Changes to a nanobody against a GCN5 N-acetyltransferase

The target was the N-acetyltransferase GCN5 from Sporolactobacillus: MAVIRKITAADAVAFLQLKRALDHETYLMLFQQDELLTTAAQMNERLKKIEKLAHTALFAAERDGQMIGFTAAIGNEQKRISHRARIVTGVLKAWRRLGYGRLLLEKAENWAKENGIFRLELAVTANNRPGMLFYGTTGFQVEGTRKAAVVQDGEHVDEFYMAKLL

The starting nanobody, numbered sequentially rather than by an antibody scheme, was: QVQLVESGGGLVQAGGSLRLSCAASGYTFNIRAMGWFRQAPGKEREGVAAMYLKTGRPLYADSVKGRFTISRDKGKNTVYLQMDSLKPEDTATYYCAALVRRKYRLAEFQWGQGTQVTVSS

Folding the sequences together gives this model.
Amino acid sequence: MAVIRKITAADAVAFLQLKRALDHETYLMLFQQDELLTTAAQMNERLKKIEKLAHTALFAAERDGQMIGFTAAIGNEQKRISHRARIVTGVLKAWRRLGYGRLLLEKAENWAKENGIFRLELAVTANNRPGMLFYGTTGFQVEGTRKAAVVQDGEHVDEFYMAKLL
Amino acid sequence: QVQLVESGGGLVQAGGSLRLSCAASGYTFNIRAMGWFRQAPGKEREGVAAMYLKTGRPLYADSVKGRFTISRDKGKNTVYLQMDSLKPEDTATYYCAALVRRKYRLAEFQWGQGTQVTVSS
Repeated sequence: MAVIRKITAADAVAFLQLKRALDHETYLMLFQQDELLTTAAQMNERLKKIEKLAHTALFAAERDGQMIGFTAAIGNEQKRISHRARIVTGVLKAWRRLGYGRLLLEKAENWAKENGIFRLELAVTANNRPGMLFYGTTGFQVEGTRKAAVVQDGEHVDEFYMAKLL
Repeated sequence: QVQLVESGGGLVQAGGSLRLSCAASGYTFNIRAMGWFRQAPGKEREGVAAMYLKTGRPLYADSVKGRFTISRDKGKNTVYLQMDSLKPEDTATYYCAALVRRKYRLAEFQWGQGTQVTVSS
């Protein structure tokens, strides 16, 4: 049975394993901090800090007790921009196109509304066609292009800025 | 299912060099990355250096950048850690680690037995 739930510090090992698996599966997650050298203790401490933030939340998708995807909604302390949060979503390749990304995003959107956040925003690389389709079909719209924004396998790649108003 | 054997540890004077090696054997085609962690007495294990085997892209802890170099033998599932300008603070047991993808499970590290590196002042 699939479950969408908040990530807590108790999830440090599972979340670390998930992030490493996502980094290995696709270079399209390049905006993520590389966790290859991160220890479980370091992740536990990071998650404890995140648990104390009113403007940030992490959600996991679980299938049969295994964490298979996550989304992060990363808000802001500054009052002038407290209405917006950056979204990061990743689902393991074996579990993609089964609706988990949409379920994760729905959970993050509901949390965002409850916390005074109505603008969700993200950047997606121009060569991330699955990401663009996923965000487009869930109501995100392109607001701009950031030319040569990242290096990916030695190549300069453009990014699209996308946003959704809740 | 994967066996990791470290070698090359020992005693060296500060400022000296050592080269560690780690050979992977067994069911190795699922290895996604290899690298090194270390643990000094009374301290938590920490990452030192690692490499994604598909791309060859290295990663280093800040404490060893510019002094340590990770490399590999293509086709042999062996990684090396060249440790230059060694300091007493580098004294630790060094563990080889391989990130292995398992059927129906997330990738997890497999660990070697460890090799001792001691740097005397």

All structures and binding outcomes here were estimated by computation, and none has been measured.

The first step was A50->T + A107->V. The binder's framework A50 lay against target loop residues L36 and L37, while A107 in CDR3 grazed target Q17. Introduced into this binder, the pair was a predicted setback for binding. The variant could not be placed reliably, so crowding by either branched side chain is only a guess. The starting design remained the template.

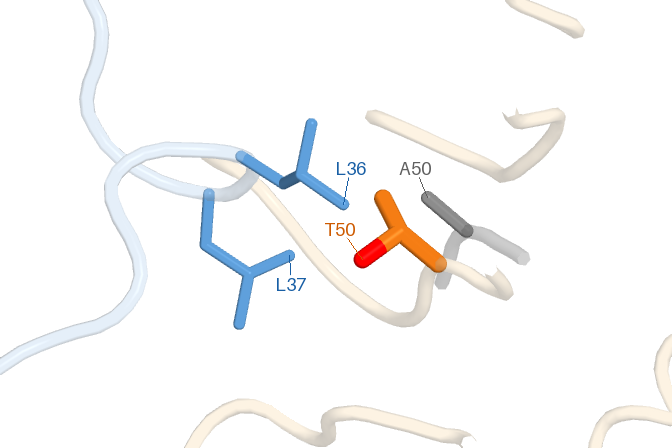
A50->T beside target L36 and L37, with the old side chain gray, the new one orange and target residues blue. Dashes in these pictures mark polar contacts in a single prediction; the discussion ignores those that don't recur across predictions.

Next came L59->E + L99->M. L59 in CDR2 rested on target D34 and L36, and L99 in CDR3 on R20 of a target helix. Predicted binding went down against the template. No dependable pose emerged, though a carboxylate beside target D34 would plausibly be repelled.

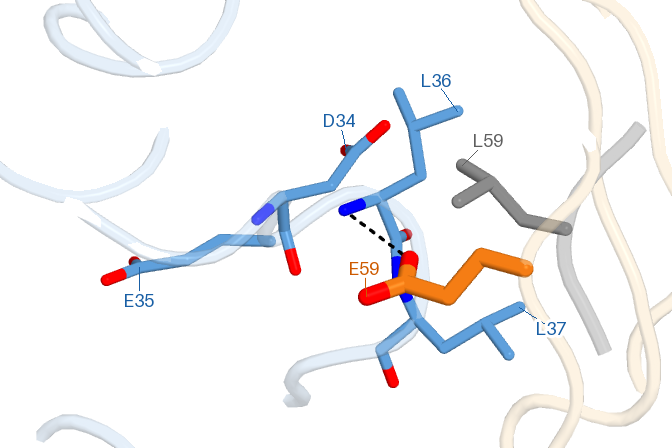
L59->E with target D34, E35, L36 and L37.

L59->F + E108->I changed that same leucine over target D34 and L36, along with a CDR3 glutamate that brushed target Q17. Once these were introduced, the nanobody became a far weaker binder by prediction. Its placement was too uncertain for contacts to explain the loss.

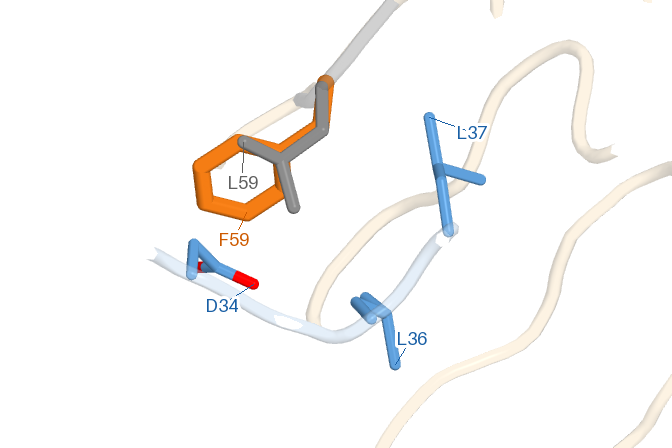
L59->F, laid onto the template's pose, with target D34, L36 and L37.

A33->S + R57->L + L59->I altered three binder residues facing the target loop. A33 in CDR1 touched L36, R57 in CDR2 formed a salt bridge with D34, and L59 met both. When these changes were introduced, the modelled complex was weaker. Its geometry was unresolved, but leucine cannot make the salt bridge, which may have contributed.

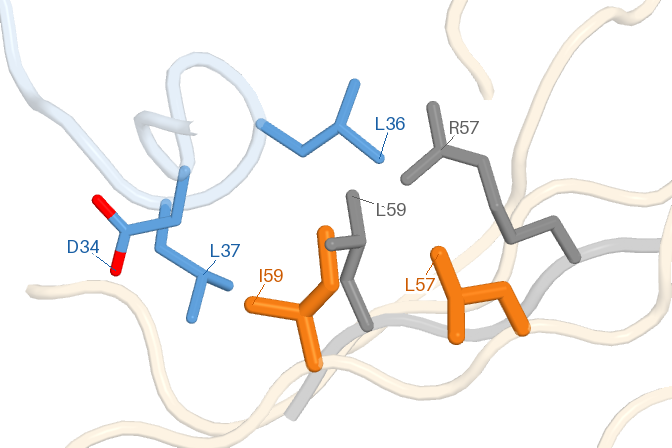
L59->I and R57->L with target D34, L36 and L37.

A107->S + F109->M fell within CDR3, where A107 skimmed target Q17 and F109 leaned on target R20. The pair was a predicted improvement for binding and became the template. S107 lightly touched target Q17 and A21, M109 did the same at R20 and L36, and binder L99 gained contact with target L36. With such light direct contacts, the benefit may have come from letting neighbouring residues settle.

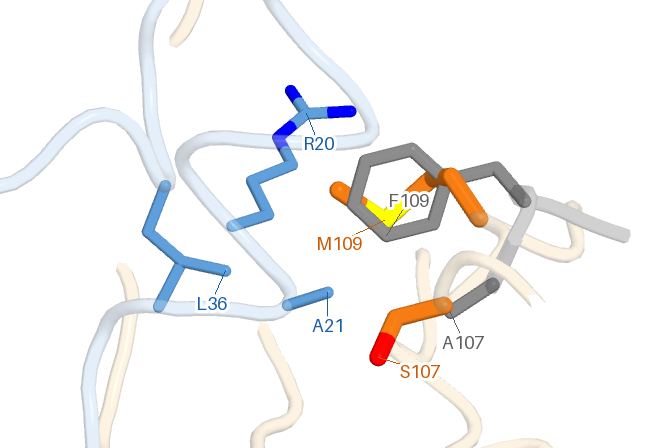
F109->M and A107->S with target R20, A21 and L36.

Y52->F + L99->A + R101->S followed. Y52 in CDR2 hydrogen-bonded to target D34 and lay against it and L36. In CDR3, L99 spanned target R20 and L36, and R101 touched target H24 and paired with E25. Computed binding fell far below the template's. There was no trustworthy pose, and the lost hydroxyl, hydrophobic bulk and charge could each have mattered.

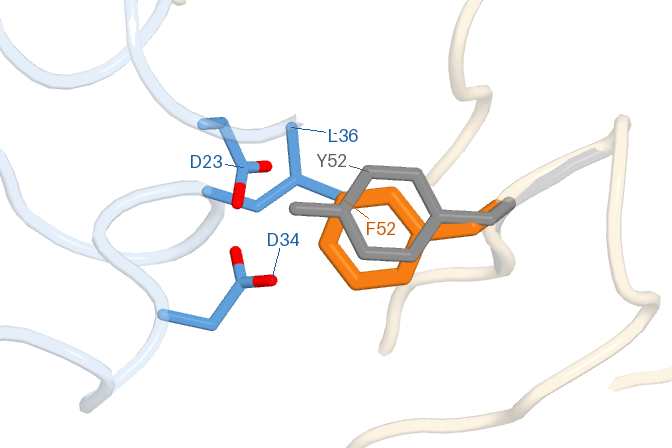
Y52->F, laid onto the template's pose, with target D23, D34 and L36.

R32->L + L106->P + S107->A lay along the target helix. R32 in CDR1 touched and hydrogen-bonded to target H24, L106 in CDR3 sat on Q17 and L18, and S107 grazed Q17 and A21. With these changes the nanobody became a tighter binder in the prediction, and all three were kept. L32 still met target H24, P106 covered Q17, L18 and L92, and A107 rested on A21. Binder Y104 also gained packing and a backbone hydrogen bond with target W95. Proline may have steadied CDR3 in a useful shape, though its effect was not isolated.

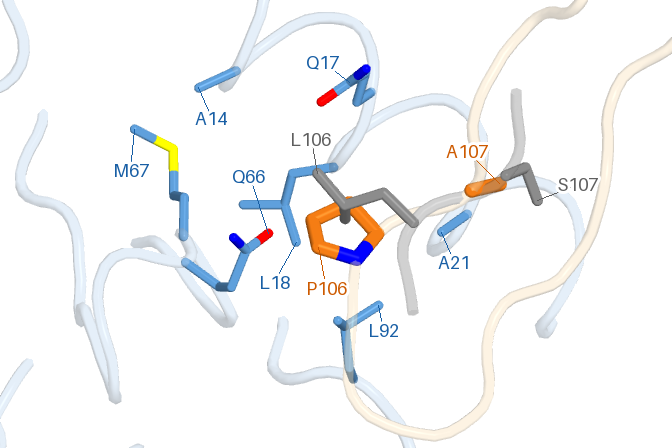
L106->P and S107->A with target A14, Q17, L18, A21, Q66, M67 and L92.

In L32->S + A50->M, the old leucine had contacted target H24, and the alanine target L36 and L37. When the pair was introduced, the predicted complex was tighter, and this became the template. S32 only brushed H24, while M50 lay against both target leucines. Binder L59 now reached target L37, and binder A107 made a backbone-to-backbone hydrogen bond with target Q17. Methionine plausibly filled out the hydrophobic contact, although the serine may share the credit.

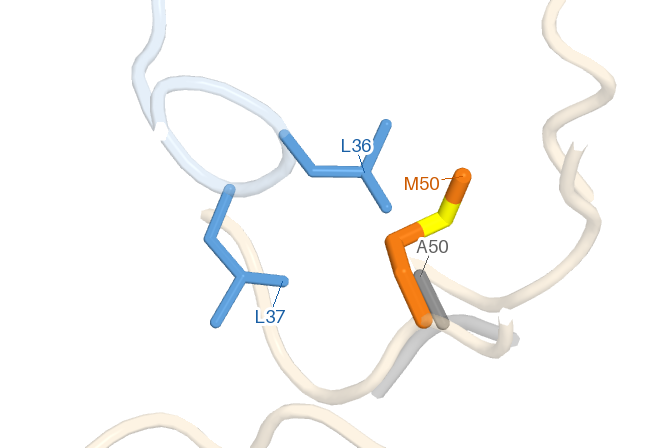
A50->M with target L36 and L37.

L59->F + P106->D replaced the leucine on target D34, L36 and L37 and the proline on target Q17, L18 and L92. This was a large setback for predicted binding. F59 kept the leucines but left D34, and D106 merely skimmed target A21, Q66 and L92. Binder Y52 and R57 lost their polar bonds to D34, as did Y104 to target W95. The ring may have disturbed the loop contact, while aspartate probably suited the largely nonpolar patch poorly.

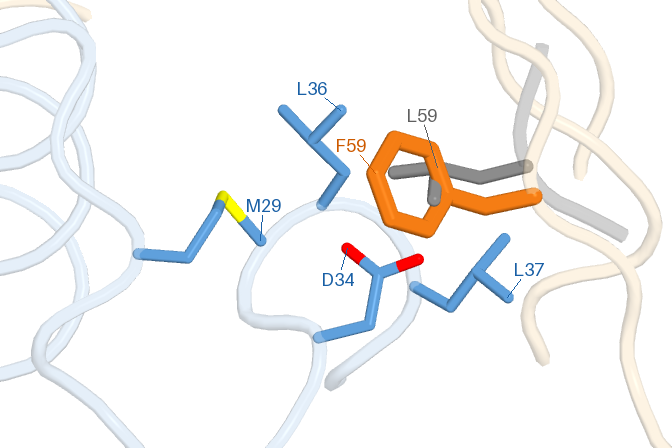
L59->F with target M29, D34, L36 and L37.

The next step was Y52->W + L99->N. Y52 lay against target H24 and L36 and hydrogen-bonded to D34, while L99 touched target R20 and L36. Predicted binding was about level with the template, which was retained. W52 kept only L36, whereas N99 touched L36 and hydrogen-bonded to the backbone of R20. The new bond may have offset the lost one, or both changes may have mattered little.

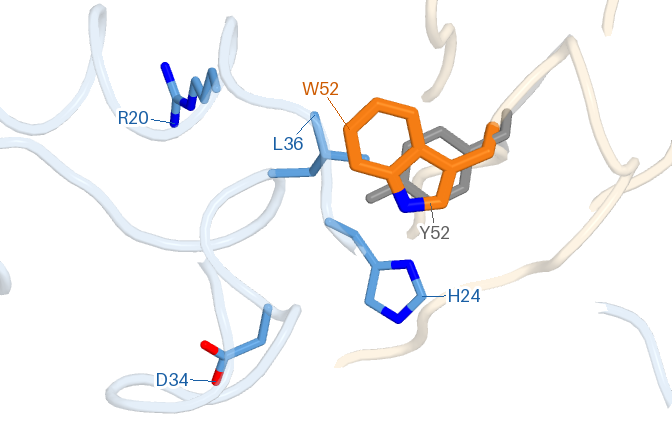
Y52->W with target R20, H24, D34 and L36.

L99->Y + Y104->W enlarged two CDR3 residues. L99 met target R20 and L36, and Y104 rested on target A94 and W95, with a backbone hydrogen bond to the latter. The nanobody became a much weaker binder in the model. Y99 added contact with target H24 and hydrogen bonds to the backbones of R20 and A21, but W104 kept only A94. Binder A33, R105 and P106 lost their respective contacts with target L36, Q66 and L18. The added bulk seems to have bought local contacts at the expense of the wider fit.

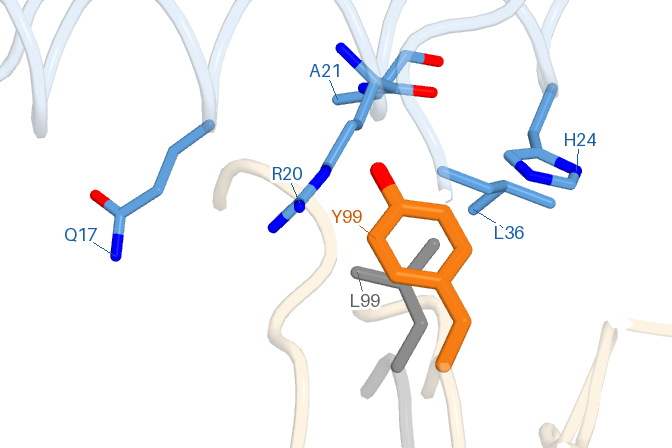
L99->Y with target Q17, R20, A21, H24 and L36.

S32->E + R105->K changed the serine that grazed target H24 and a CDR3 arginine lying on Q66 in a target strand. When these were introduced, the computed complex was far weaker. Yet E32 sat against H24 and K105 still met Q66, so the contacts did not explain the result.

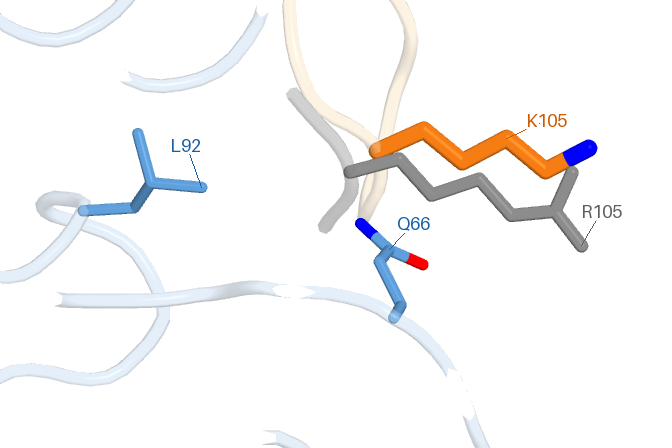
R105->K with target Q66 and L92.

A33->Y + Y52->E replaced two residues touching target L36, of which Y52 also met target H24 and bonded to D34. The pair was a major predicted setback. Y33 stayed on L36, but E52 had no lasting contact. Binder R57 and L59 lost target D34 and binder M50 lost L36, although L59 picked up target Q33. Repulsion from D34 and crowding by the new tyrosine are both reasonable suspects.

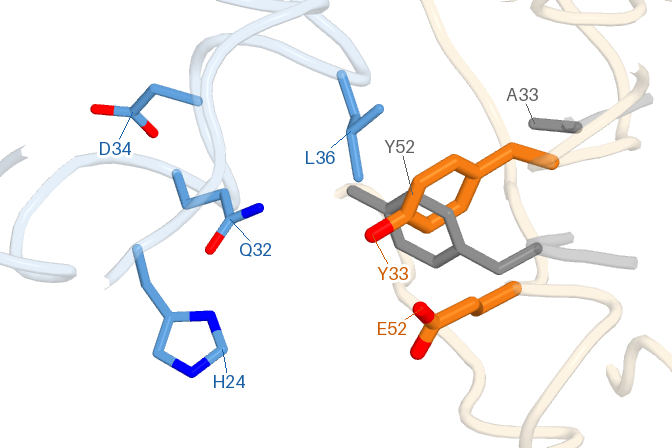
Y52->E and A33->Y with target H24, Q32, D34 and L36.

S32->L + Y52->K again changed the serine near target H24 and the tyrosine engaging target H24, D34 and L36. Modelled binding was roughly flat, and the template stayed. L32 rested on H24, while K52 formed a salt bridge with D34 and touched L36. Lysine could apparently cover much of tyrosine's role, offering methylenes to the leucine and a charged tip to the aspartate.

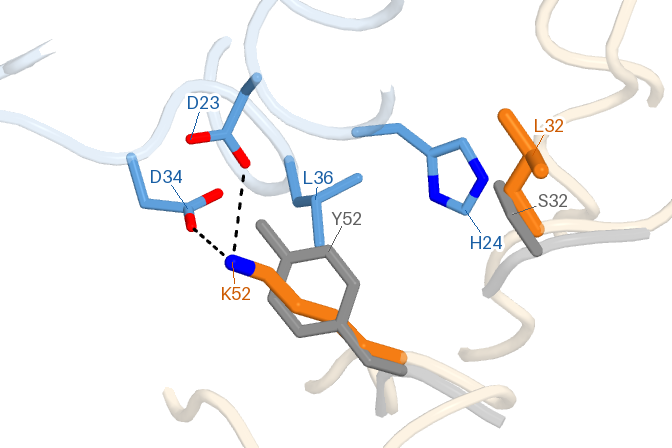
Y52->K and S32->L with target D23, H24, D34 and L36.

Then came L59->N + L99->E + E108->Y. L59 covered target D34, L36 and L37, L99 met target R20 and L36, and E108 had no consistent partner. Once these were introduced, the nanobody was predicted to bind far more weakly. It could not be positioned with confidence, but swapping two leucines around target L36 for polar residues was a likely cost.

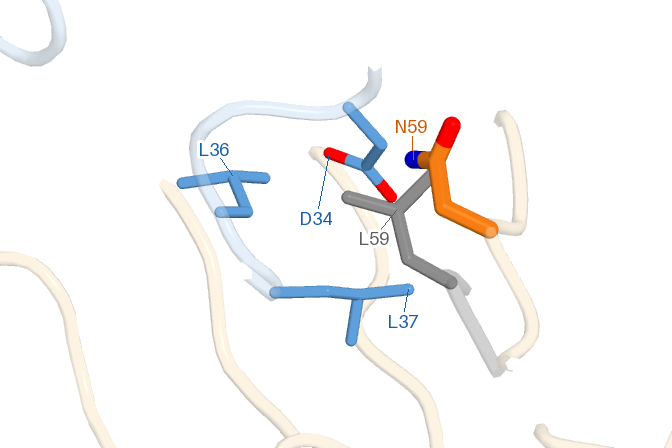
L59->N with target D34, L36 and L37.

L59->G + R105->L removed the side chain over target D34, L36 and L37 and replaced the arginine on target Q66. The resulting complex was weaker by prediction. L105 kept Q66, but G59 only brushed L37, and binder Y52 and R57 lost their bonds to D34. This suggests that L59 helped to hold the target loop where its neighbours could reach it.

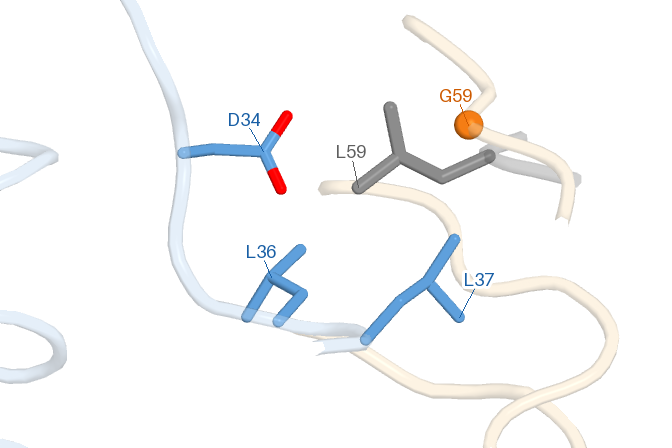
L59->G with target D34, L36 and L37.

R102->G + P106->H changed a CDR3 arginine that skimmed target Q17 and the proline on target Q17, L18 and L92. Together they were a large setback for expected binding. G102 made no stable contact. H106 kept Q17 and L18 and traded L92 for target M67, hydrogen-bonding to its backbone, while binder A107 lost its backbone bond to Q17. Adding a glycine and removing a proline may have loosened CDR3.

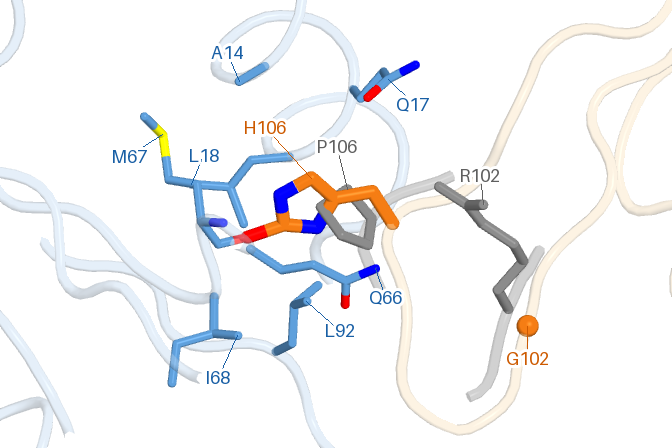
P106->H and R102->G with target A14, Q17, L18, Q66, M67, I68 and L92.

The best design was therefore the template from the eighth step, which differed from the start by R32->S + A50->M + L106->P + F109->M. It was predicted to bind far better than the starting nanobody, with moderate confidence in the modelled interface.

Its sequence was: QVQLVESGGGLVQAGGSLRLSCAASGYTFNISAMGWFRQAPGKEREGVAMMYLKTGRPLYADSVKGRFTISRDKGKNTVYLQMDSLKPEDTATYYCAALVRRKYRPAEMQWGQGTQVTVSS

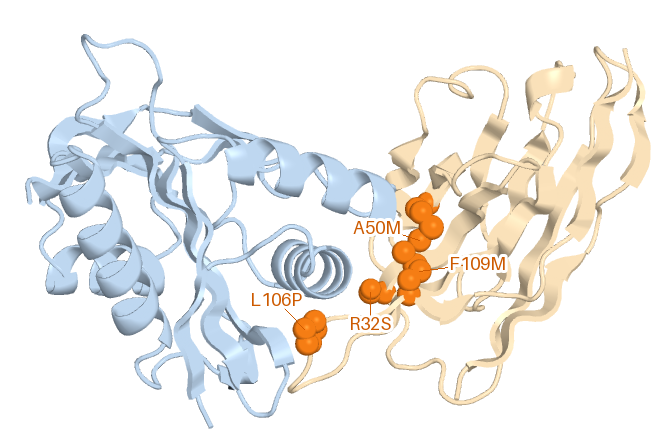
The whole final complex, with the target pale blue, the binder pale orange and the side chains that differ from the start as orange spheres.

At the target's D34 to L37 loop, the predictions favored hydrophobic cover for L36 and L37, supplied by binder A33, F37, M50, L59 and L99, with polar partners for D34 alongside. Those partners were R57 and Y52, though lysine or tryptophan at 52 was tolerated in combination. Leucine looked the safest choice at binder position 59, since every variant replacing it fared worse, always with other changes present. At binder position 99, which also reached target R20, leucine or the similarly sized asparagine was acceptable.

Along the target's Q17 to H24 helix and its neighbours, the predictions favored a closely seated CDR3, with proline at 106 against target Q17, L18 and L92, alanine at 107 bonding through its backbone to Q17, methionine at 109 on R20, tyrosine at 104 on A94 and W95, and arginine at 105 on Q66. They disfavored variants with acidic residues at binder positions 32, 52, 59, 99 or 106, or with added aromatic bulk at 33, 59, 99, 104 or 106. Because no change was tried alone, these preferences remain inferences, but new hydrogen bonds did not rescue predicted binding when established contacts elsewhere were lost.